Q: The target is the lipoyl-binding domain of glycine cleavage system H protein from Neisseria meningitidis serogroup B.

Its sequence: TITVGITHHAQELLGDIVFVELPEVGANLAAEEQAGVVESVKAASDVYAPIAGEVVAVNEDLPSAPETANSDPYGAGWFFKLK

The starting nanobody: QVQLVESGGGLVQPGGSLRLSCAASGFSDPGRTLTLLGWFRQAPGQGLEAVAAIFIKGGVLYYADSVKGRFTISRDNSKNTLYLQMNSLRAEDTAVYYCAARFRDLTIPGRYYEYWGQGTLVTVSS

The predicted pose of the binder on its target:
């Protein structure tokens, strides 16, 4: 099981994140398949699956508090988990 | 083709109000979907600052801290016009105000397009 999110560098380039879109739990993704979206007033970017796998969890708190991806990208700001 | 045309700028005293309008056209391209409508500004000698925006898919409103409680972004039900109501204006609000739209390409992953109006000048001075 791997946890997918964005790096400190990515959140710096995006600036304040206002909107995130997460994949559906149970979705089967190919490697490098688009799995989500991150949008700020400064920029928008897609989030990709790093490997093929099934989405087993999504961060349900992130859409309502997307600034967590800026403040704690390696912790509470995680996006989804693959197996 | 996407076009954005701002209007409503002008000279106003501190504490006054202005309402900016952005007439939008060309939004019917089925290969792209609108993700953001917003107002940005640039004061003399400064970089571009986001003022207020509507994130379309999430329905989320953004306001810069410097304008919260004073400015209100809204969109006409016909979806042809974006507005910025600016109240309690301060000298620091003096800038060229731009309307902007962001679209996501529905066929090319990761491809986004941004379109900008020509800008409308707002001067806040006694």
């Amino acid at each position: 099981t791997i946890t997918v999110g964005i790096t400190h560098h990515a959140q710096e380039l995006l600036g304040d994140i206002v909107f995130v879109e997460l994949p559906e739990v149970g979705a089967n993704l190919a490697a490098e398949e688009q799995a989500g979206v991150v949008e700020s007033v400064k920029a928008a970017s897609d989030v990709y699956a790093p490997i093929a796998g099934e989405v087993v969890a999504v961060n349900e708190d992130l859409p309502s508090a997307p600034e967590t991806a800026n403040s704690d990208p390696y912790g509470a700001g995680w996006f989804f988990k693959l197996k | 083709q996407v076009q954005l045309v701002e209007s409503g700028g002008g000279l106003v005293q501190p504490g006054g109000s202005l309402r900016l309008s952005c007439a939008a056209s060309g939004f019917s391209d089925p290969g792209r979907t609108l993700t953001l409508l917003g107002w940005f500004r640039q004061a003399p000698g400064q970089g571009l600052e986001a003022v207020a925006a509507i994130f379309i898919k999430g329905g989320v409103l953004y306001y810069a801290d410097s304008v919260k409680g004073r400015f209100t972004i809204s969109r006409d039900n016909s979806k042809n016009t974006l507005y910025l109501q600016m109240n309690s204006l301060r000298a620091e609000d003096t800038a060229v105000y731009y309307c902007a739209a962001r679209f996501r390409d529905l066929t090319i992953p990761g491809r986004y397009y941004e379109y900008w109006g020509q800008g409308t000048l707002v001067t806040v001075s006694s």

A: The structures and binding effects described here all come from prediction rather than measurement.

Q: Numbering sequentially along each chain, what does the binder change Gly110Lys do?

A: Gly110, in CDR3, hydrogen-bonds through its backbone to target Asp46. Lysine is predicted to destabilize the complex greatly. It packs against and hydrogen-bonds to target Gln34, but the Asp46 bond goes, as does binder Phe55's contact with target Phe19. The loop may need glycine's flexibility to present its backbone.

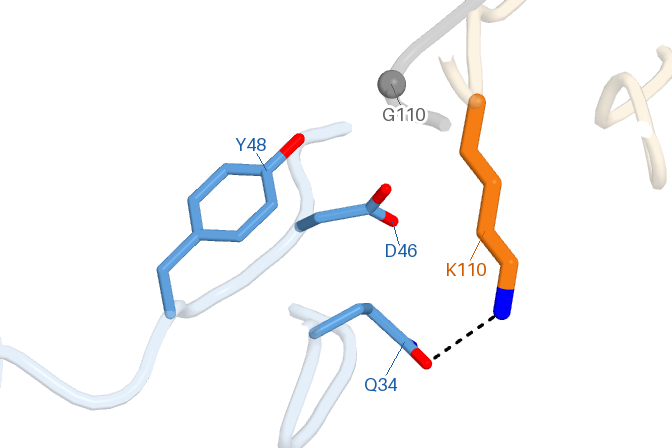
Gly110Lys, with the old residue gray, the new one orange, and target Gln34, Asp46 and Tyr48 blue. Only one of the repeated predictions is pictured each time, with dashes for its possible hydrogen bonds; the discussion ignores those that don't recur across predictions.

Q: What about Tyr62Met in CDR2?

A: Tyr62 rests against target Val41. The prediction is a much less stable complex. The variant has no reliable pose, so its contacts are unknown, but a flexible methionine may cover the valine less well than a ring.

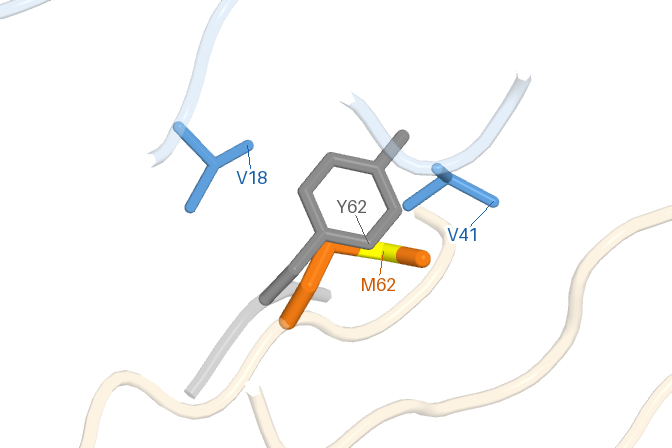
Tyr62Met, with target Val18 and Val41.

Q: And Thr35Tyr together with Arg104Leu?

A: Thr35 in CDR1 hydrogen-bonds to target Glu39, and Arg104 in CDR3 forms a salt bridge with target Asp46. The pair is predicted to destabilize the complex severely, leaving the binder's placement uncertain. Both changes replace partners of acidic residues, and either could be responsible.

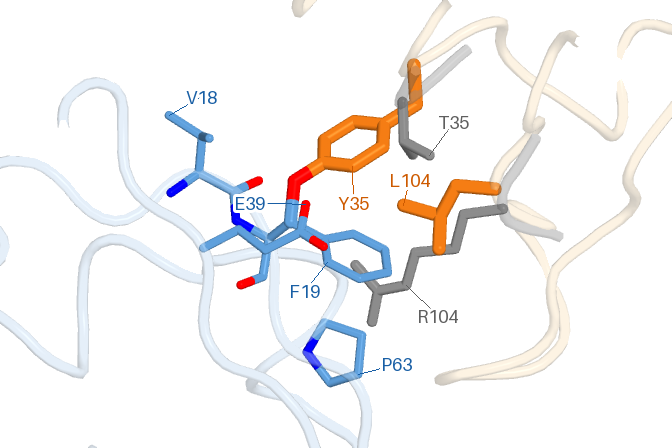
Thr35Tyr and Arg104Leu, with the old binder overlaid on the new pose, and target Val18, Phe19, Glu39 and Pro63.

Q: How does Gly110Ile fare?

A: It replaces the glycine whose backbone bonds to target Asp46, and is predicted to destabilize the complex sharply. No dependable arrangement emerges. Isoleucine and lysine differ chemically, which suggests that losing glycine is itself the problem.

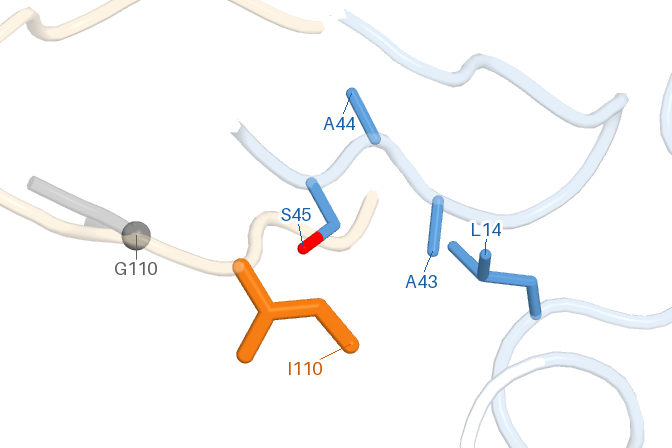
Gly110Ile, with the old binder overlaid on the new pose, and target Leu14, Ala43, Ala44 and Ser45.

Q: What happens with Phe55Tyr and Tyr112Arg?

A: Phe55 in CDR2 lies against target Val18, Phe19, Glu39, Ser40 and Val41. Tyr112 in CDR3 contacts target Ala44 and hydrogen-bonds to Asp46. A large destabilization is predicted, with no trustworthy pose. An added hydroxyl may fit poorly at position 55, or arginine may be a poor substitute for the ring at 112.

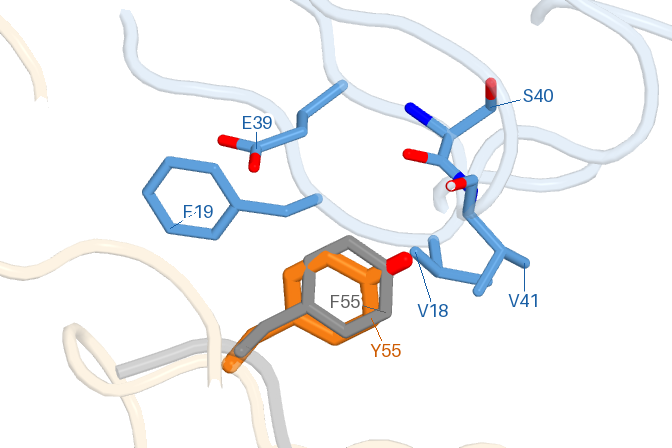
Phe55Tyr, with target Val18, Phe19, Glu39, Ser40 and Val41.

Q: What about Thr35Lys with Lys57Arg?

A: Thr35 bonds to target Glu39, while Lys57 in CDR2 lies on target Phe19 and forms a salt bridge with Glu21. These changes are predicted to destabilize the complex greatly. The geometry is unresolved, but charges that suit nearby glutamates seem insufficient, perhaps because one or both larger side chains fit badly.

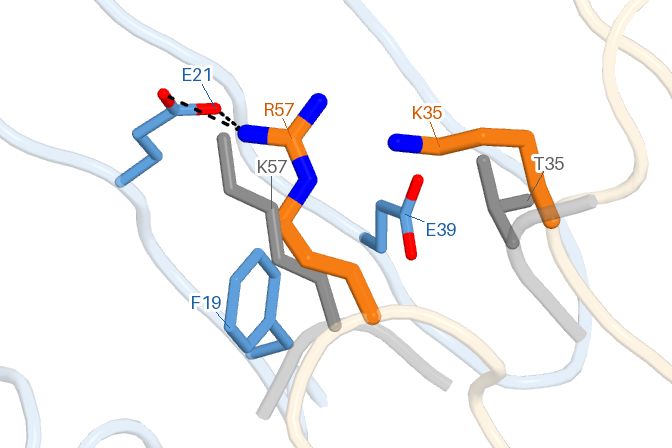
Lys57Arg and Thr35Lys, with target Phe19, Glu21 and Glu39.

Q: And Arg104Asp alone?

A: Arg104 pairs with target Asp46. Reversing its charge is predicted to destabilize the complex. The new aspartate sits close to Asp46, so repulsion probably replaces attraction. Binder Phe55 also loses contact with target Phe19.

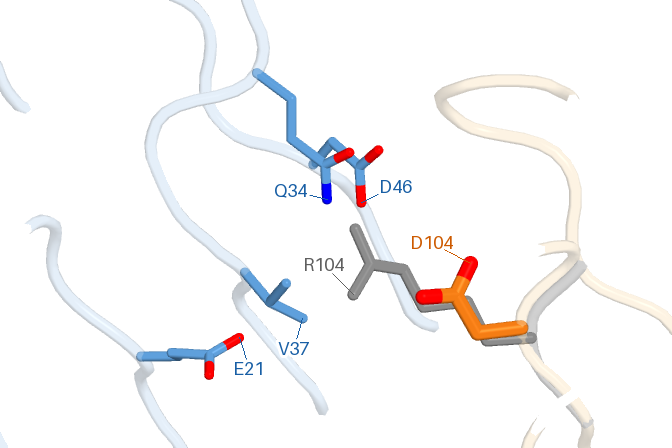
Arg104Asp, with target Glu21, Gln34, Val37 and Asp46.

Q: What does Pro109Tyr do in CDR3?

A: Pro109 only grazes target Asp46 and Tyr48. Tyrosine is predicted to destabilize the complex. It packs against target Glu33, Gln34 and Tyr48 and makes a backbone hydrogen bond to Tyr48. Elsewhere, binder Tyr62 replaces Val60 against target Val18, and binder Arg102 stops packing against target Glu39. Losing proline's rigidity may shift the interface at a cost the new contacts cannot repay.

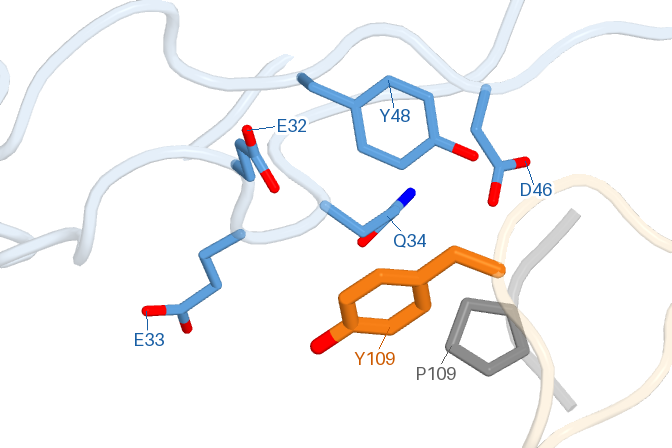
Pro109Tyr, with target Glu32, Glu33, Gln34, Asp46 and Tyr48.

Q: How about Thr35His plus Arg104Glu?

A: The old residues engage target Glu39 and Asp46, respectively. This variant is predicted to be far less stable in complex than the template, the best design so far. It cannot be placed with confidence. Glutamate might repel Asp46, though histidine's share cannot be separated.

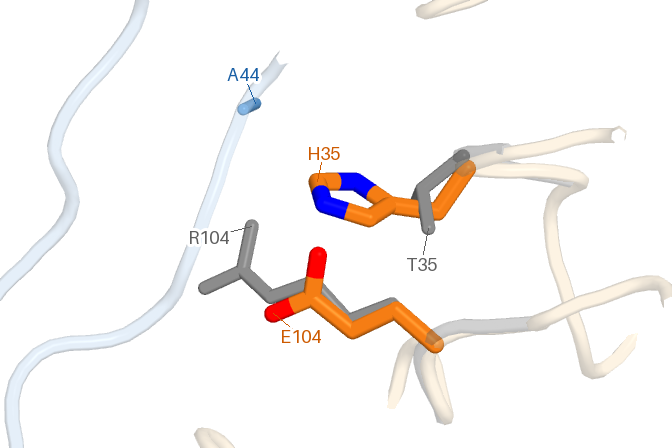
Arg104Glu and Thr35His, with the old binder overlaid on the new pose, and target Ala44.

Q: And Gly58Gln with Glu114Arg?

A: Gly58 in CDR2 brushes target Phe19, and Glu114 in CDR3 has marginal contact with target Lys42. Together the changes are predicted to destabilize the complex severely. Without a reliable structure, strain from replacing glycine and repulsion between arginine and Lys42 are only possibilities.

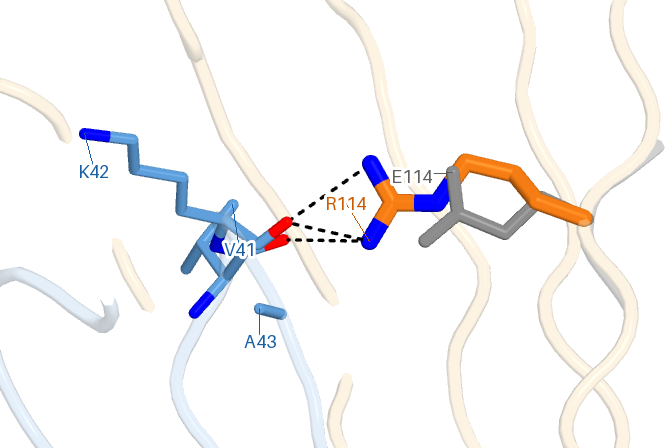
Glu114Arg, with target Val41, Lys42 and Ala43.

Q: What about Val60Ile in CDR2?

A: Val60 sits against target Val18. Isoleucine is predicted to stabilize the complex slightly, and this variant becomes the template. It keeps the Val18 contact and also reaches target Phe19, so the extra carbon probably covers more of this hydrophobic patch.

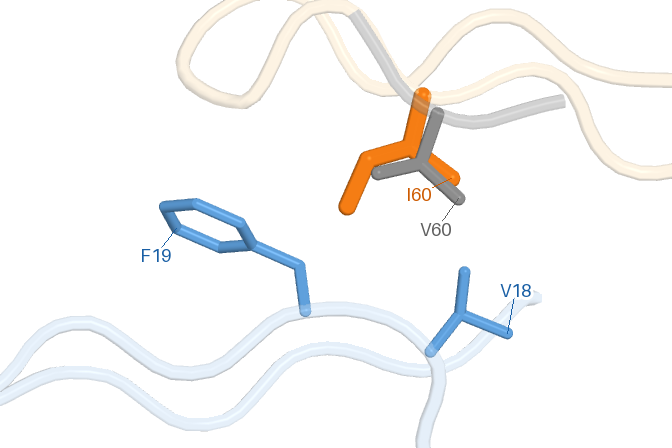
Val60Ile, with target Val18 and Phe19.

Q: What does Leu36Asn do on that template?

A: Leu36 in CDR1 skims target Glu39, Ser40 and Val41. Asparagine is predicted to destabilize the complex greatly, and the pose is uncertain. A polar amide may be unsuitable near Val41 or disturb the binder's own packing.

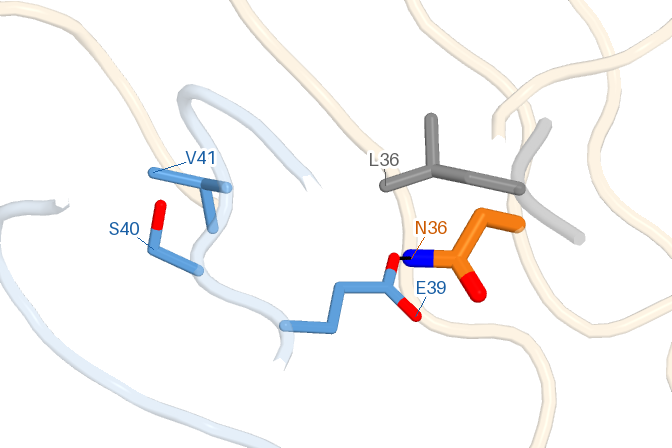
Leu36Asn, with target Glu39, Ser40 and Val41.

Q: And Arg102Asn in CDR3?

A: Arg102 packs against target Glu39, Ala43 and Ala44, forms a salt bridge with Glu39, and hydrogen-bonds to the backbone of Ser40 and Val41. The predicted destabilization is large, with no well-defined binding mode. Asparagine is uncharged and presumably too short to sustain that network.

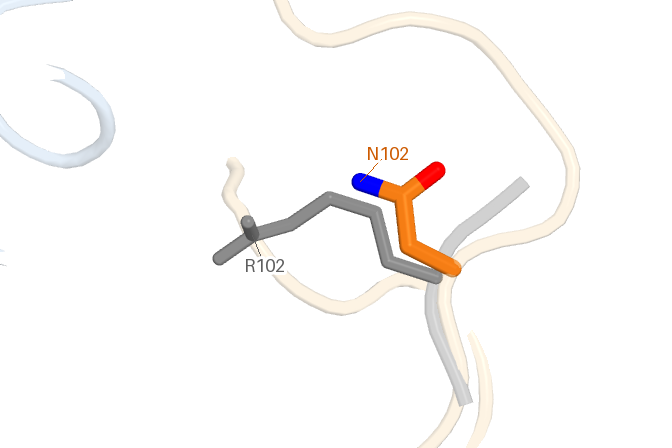
Arg102Asn, with the old binder overlaid on the new pose and no target residue near enough to draw.

Q: How does Leu36Phe fare?

A: The leucine, again, makes only faint contact with target Glu39, Ser40 and Val41. Phenylalanine is predicted to stabilize the complex slightly and joins Ile60 in the template. Its ring rests on target Val41, and binder Lys57 gains packing against target Glu21. Taken with the asparagine result, this suggests a space that favors hydrophobic bulk.

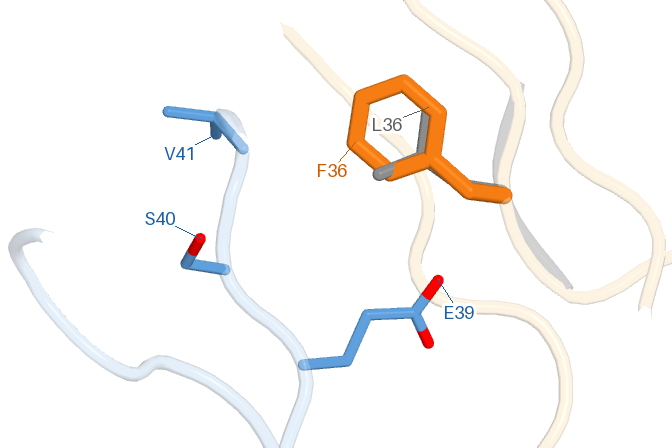
Leu36Phe, with target Glu39, Ser40 and Val41.

Q: What about Ser28Asn and Thr33Glu in CDR1?

A: Neither old residue contacts the target consistently. The pair is predicted to stabilize the complex a little, and both enter the template. The new residues make no lasting contact either, so the interface does not explain the gain.

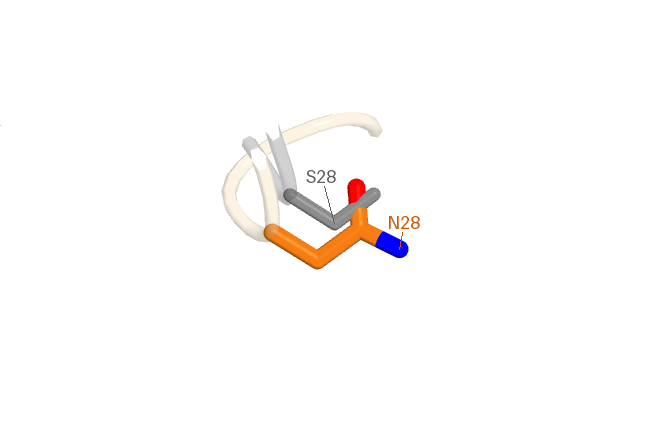
Ser28Asn, with no target residue near enough to draw.

Q: What happens with Ile60Phe?

A: Ile60 touches target Val18 and Phe19. Phenylalanine is predicted to destabilize the complex sharply. It retains only Val18, and binder Arg104 loses its salt bridge to target Asp46. The ring may be too bulky for a site that accommodates valine and isoleucine.

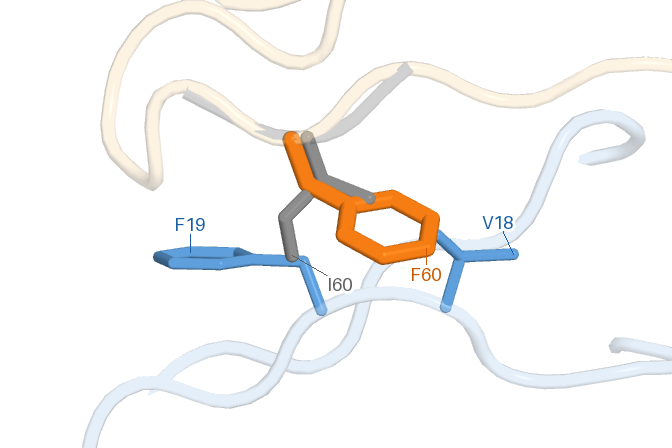
Ile60Phe, with target Val18 and Phe19.

Q: And Asp29Ser with Gly31Asn?

A: Both are CDR1 positions without a steady partner on the target. Predicted stability is essentially unchanged, so the template stays. The new residues find no partner either. Binder Arg104 loses its bridge to target Asp46, and Gly110 loses a backbone bond that it makes to target Tyr48 in this template, suggesting that those losses need not be costly.

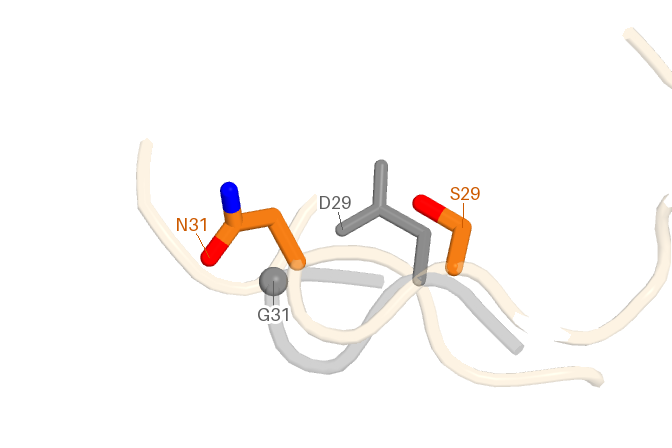
Asp29Ser and Gly31Asn, with no target residue near enough to draw.

Q: What does Gly110Arg do?

A: In the template, Gly110's backbone bonds to target Asp46 and Tyr48. Arginine is predicted to destabilize the complex. It packs against and hydrogen-bonds to Tyr48 but lacks the Asp46 bond, while binder Tyr112 shifts its packing from target Ser45 to Asp46. Again, a side chain seems to disturb the loop's fit.

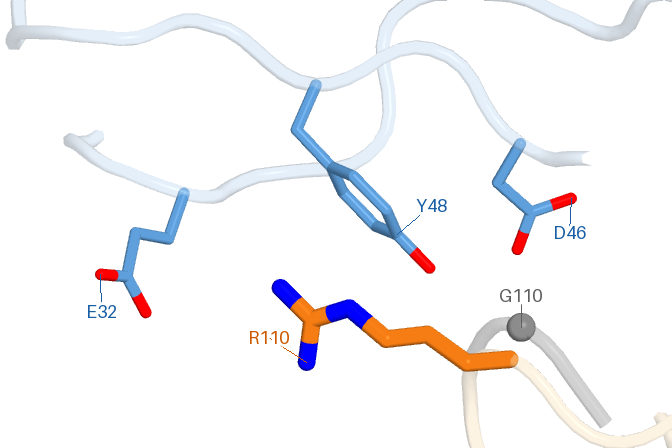
Gly110Arg, with target Glu32, Asp46 and Tyr48.

Q: How about Asp29Ser with Tyr113Asp?

A: Neither Asp29 in CDR1 nor Tyr113 in CDR3 keeps contact with the target. The changes are predicted to stabilize the complex slightly, and both are kept. Their replacements also lack steady contacts, so the gain is unexplained and cannot be assigned to either alone.

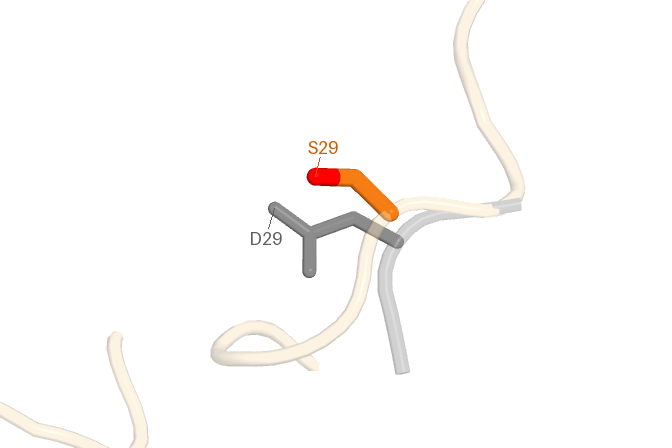
Asp29Ser, with no target residue near enough to draw.

Q: Which design is best overall?

A: It carries Ser28Asn, Asp29Ser, Thr33Glu, Leu36Phe, Val60Ile and Tyr113Asp. Although each step is slight, together they are predicted to stabilize the complex greatly relative to the start, with moderate confidence in the modelled interface.

Its sequence: QVQLVESGGGLVQPGGSLRLSCAASGFNSPGRELTFLGWFRQAPGQGLEAVAAIFIKGGILYYADSVKGRFTISRDNSKNTLYLQMNSLRAEDTAVYYCAARFRDLTIPGRYDEYWGQGTLVTVSS

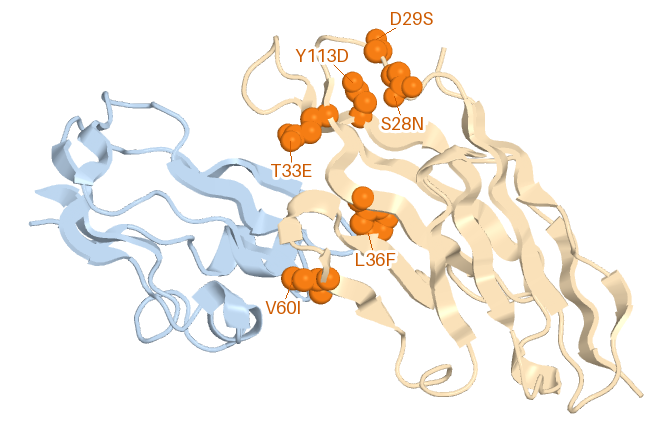
The whole final complex, with the target pale blue, the binder pale orange, and side chains that differ from the start as orange spheres.

Q: What does this target want from a binder?

A: The predictions favor closely fitted hydrophobic cover for target Val18, Phe19 and Val41. Binder Phe55 spans all three, Ile60 covers the first two, and Phe36, Tyr62 and framework Ala50 meet Val41. Rings suit positions 36 and 62, whereas 60 prefers a branched aliphatic side chain.

They also favor keeping partners for the target's acidic residues: binder Thr35 and Arg102 for Glu39, Lys57 for Glu21, and Arg104, Tyr112 and the Gly110 backbone for Asp46. Arg102's long side chain also ties down the target's loop backbone. The preferences at binder positions 35, 55, 57 and 112 are less certain, since these change only in pairs.

The predictions argue against replacing binder Gly110 or Pro109, shortening Arg102, or placing an acid at 104, a small polar residue at 36, a ring at 60 or methionine at 62. At the interface, they favor modest hydrophobic additions that leave the polar network intact.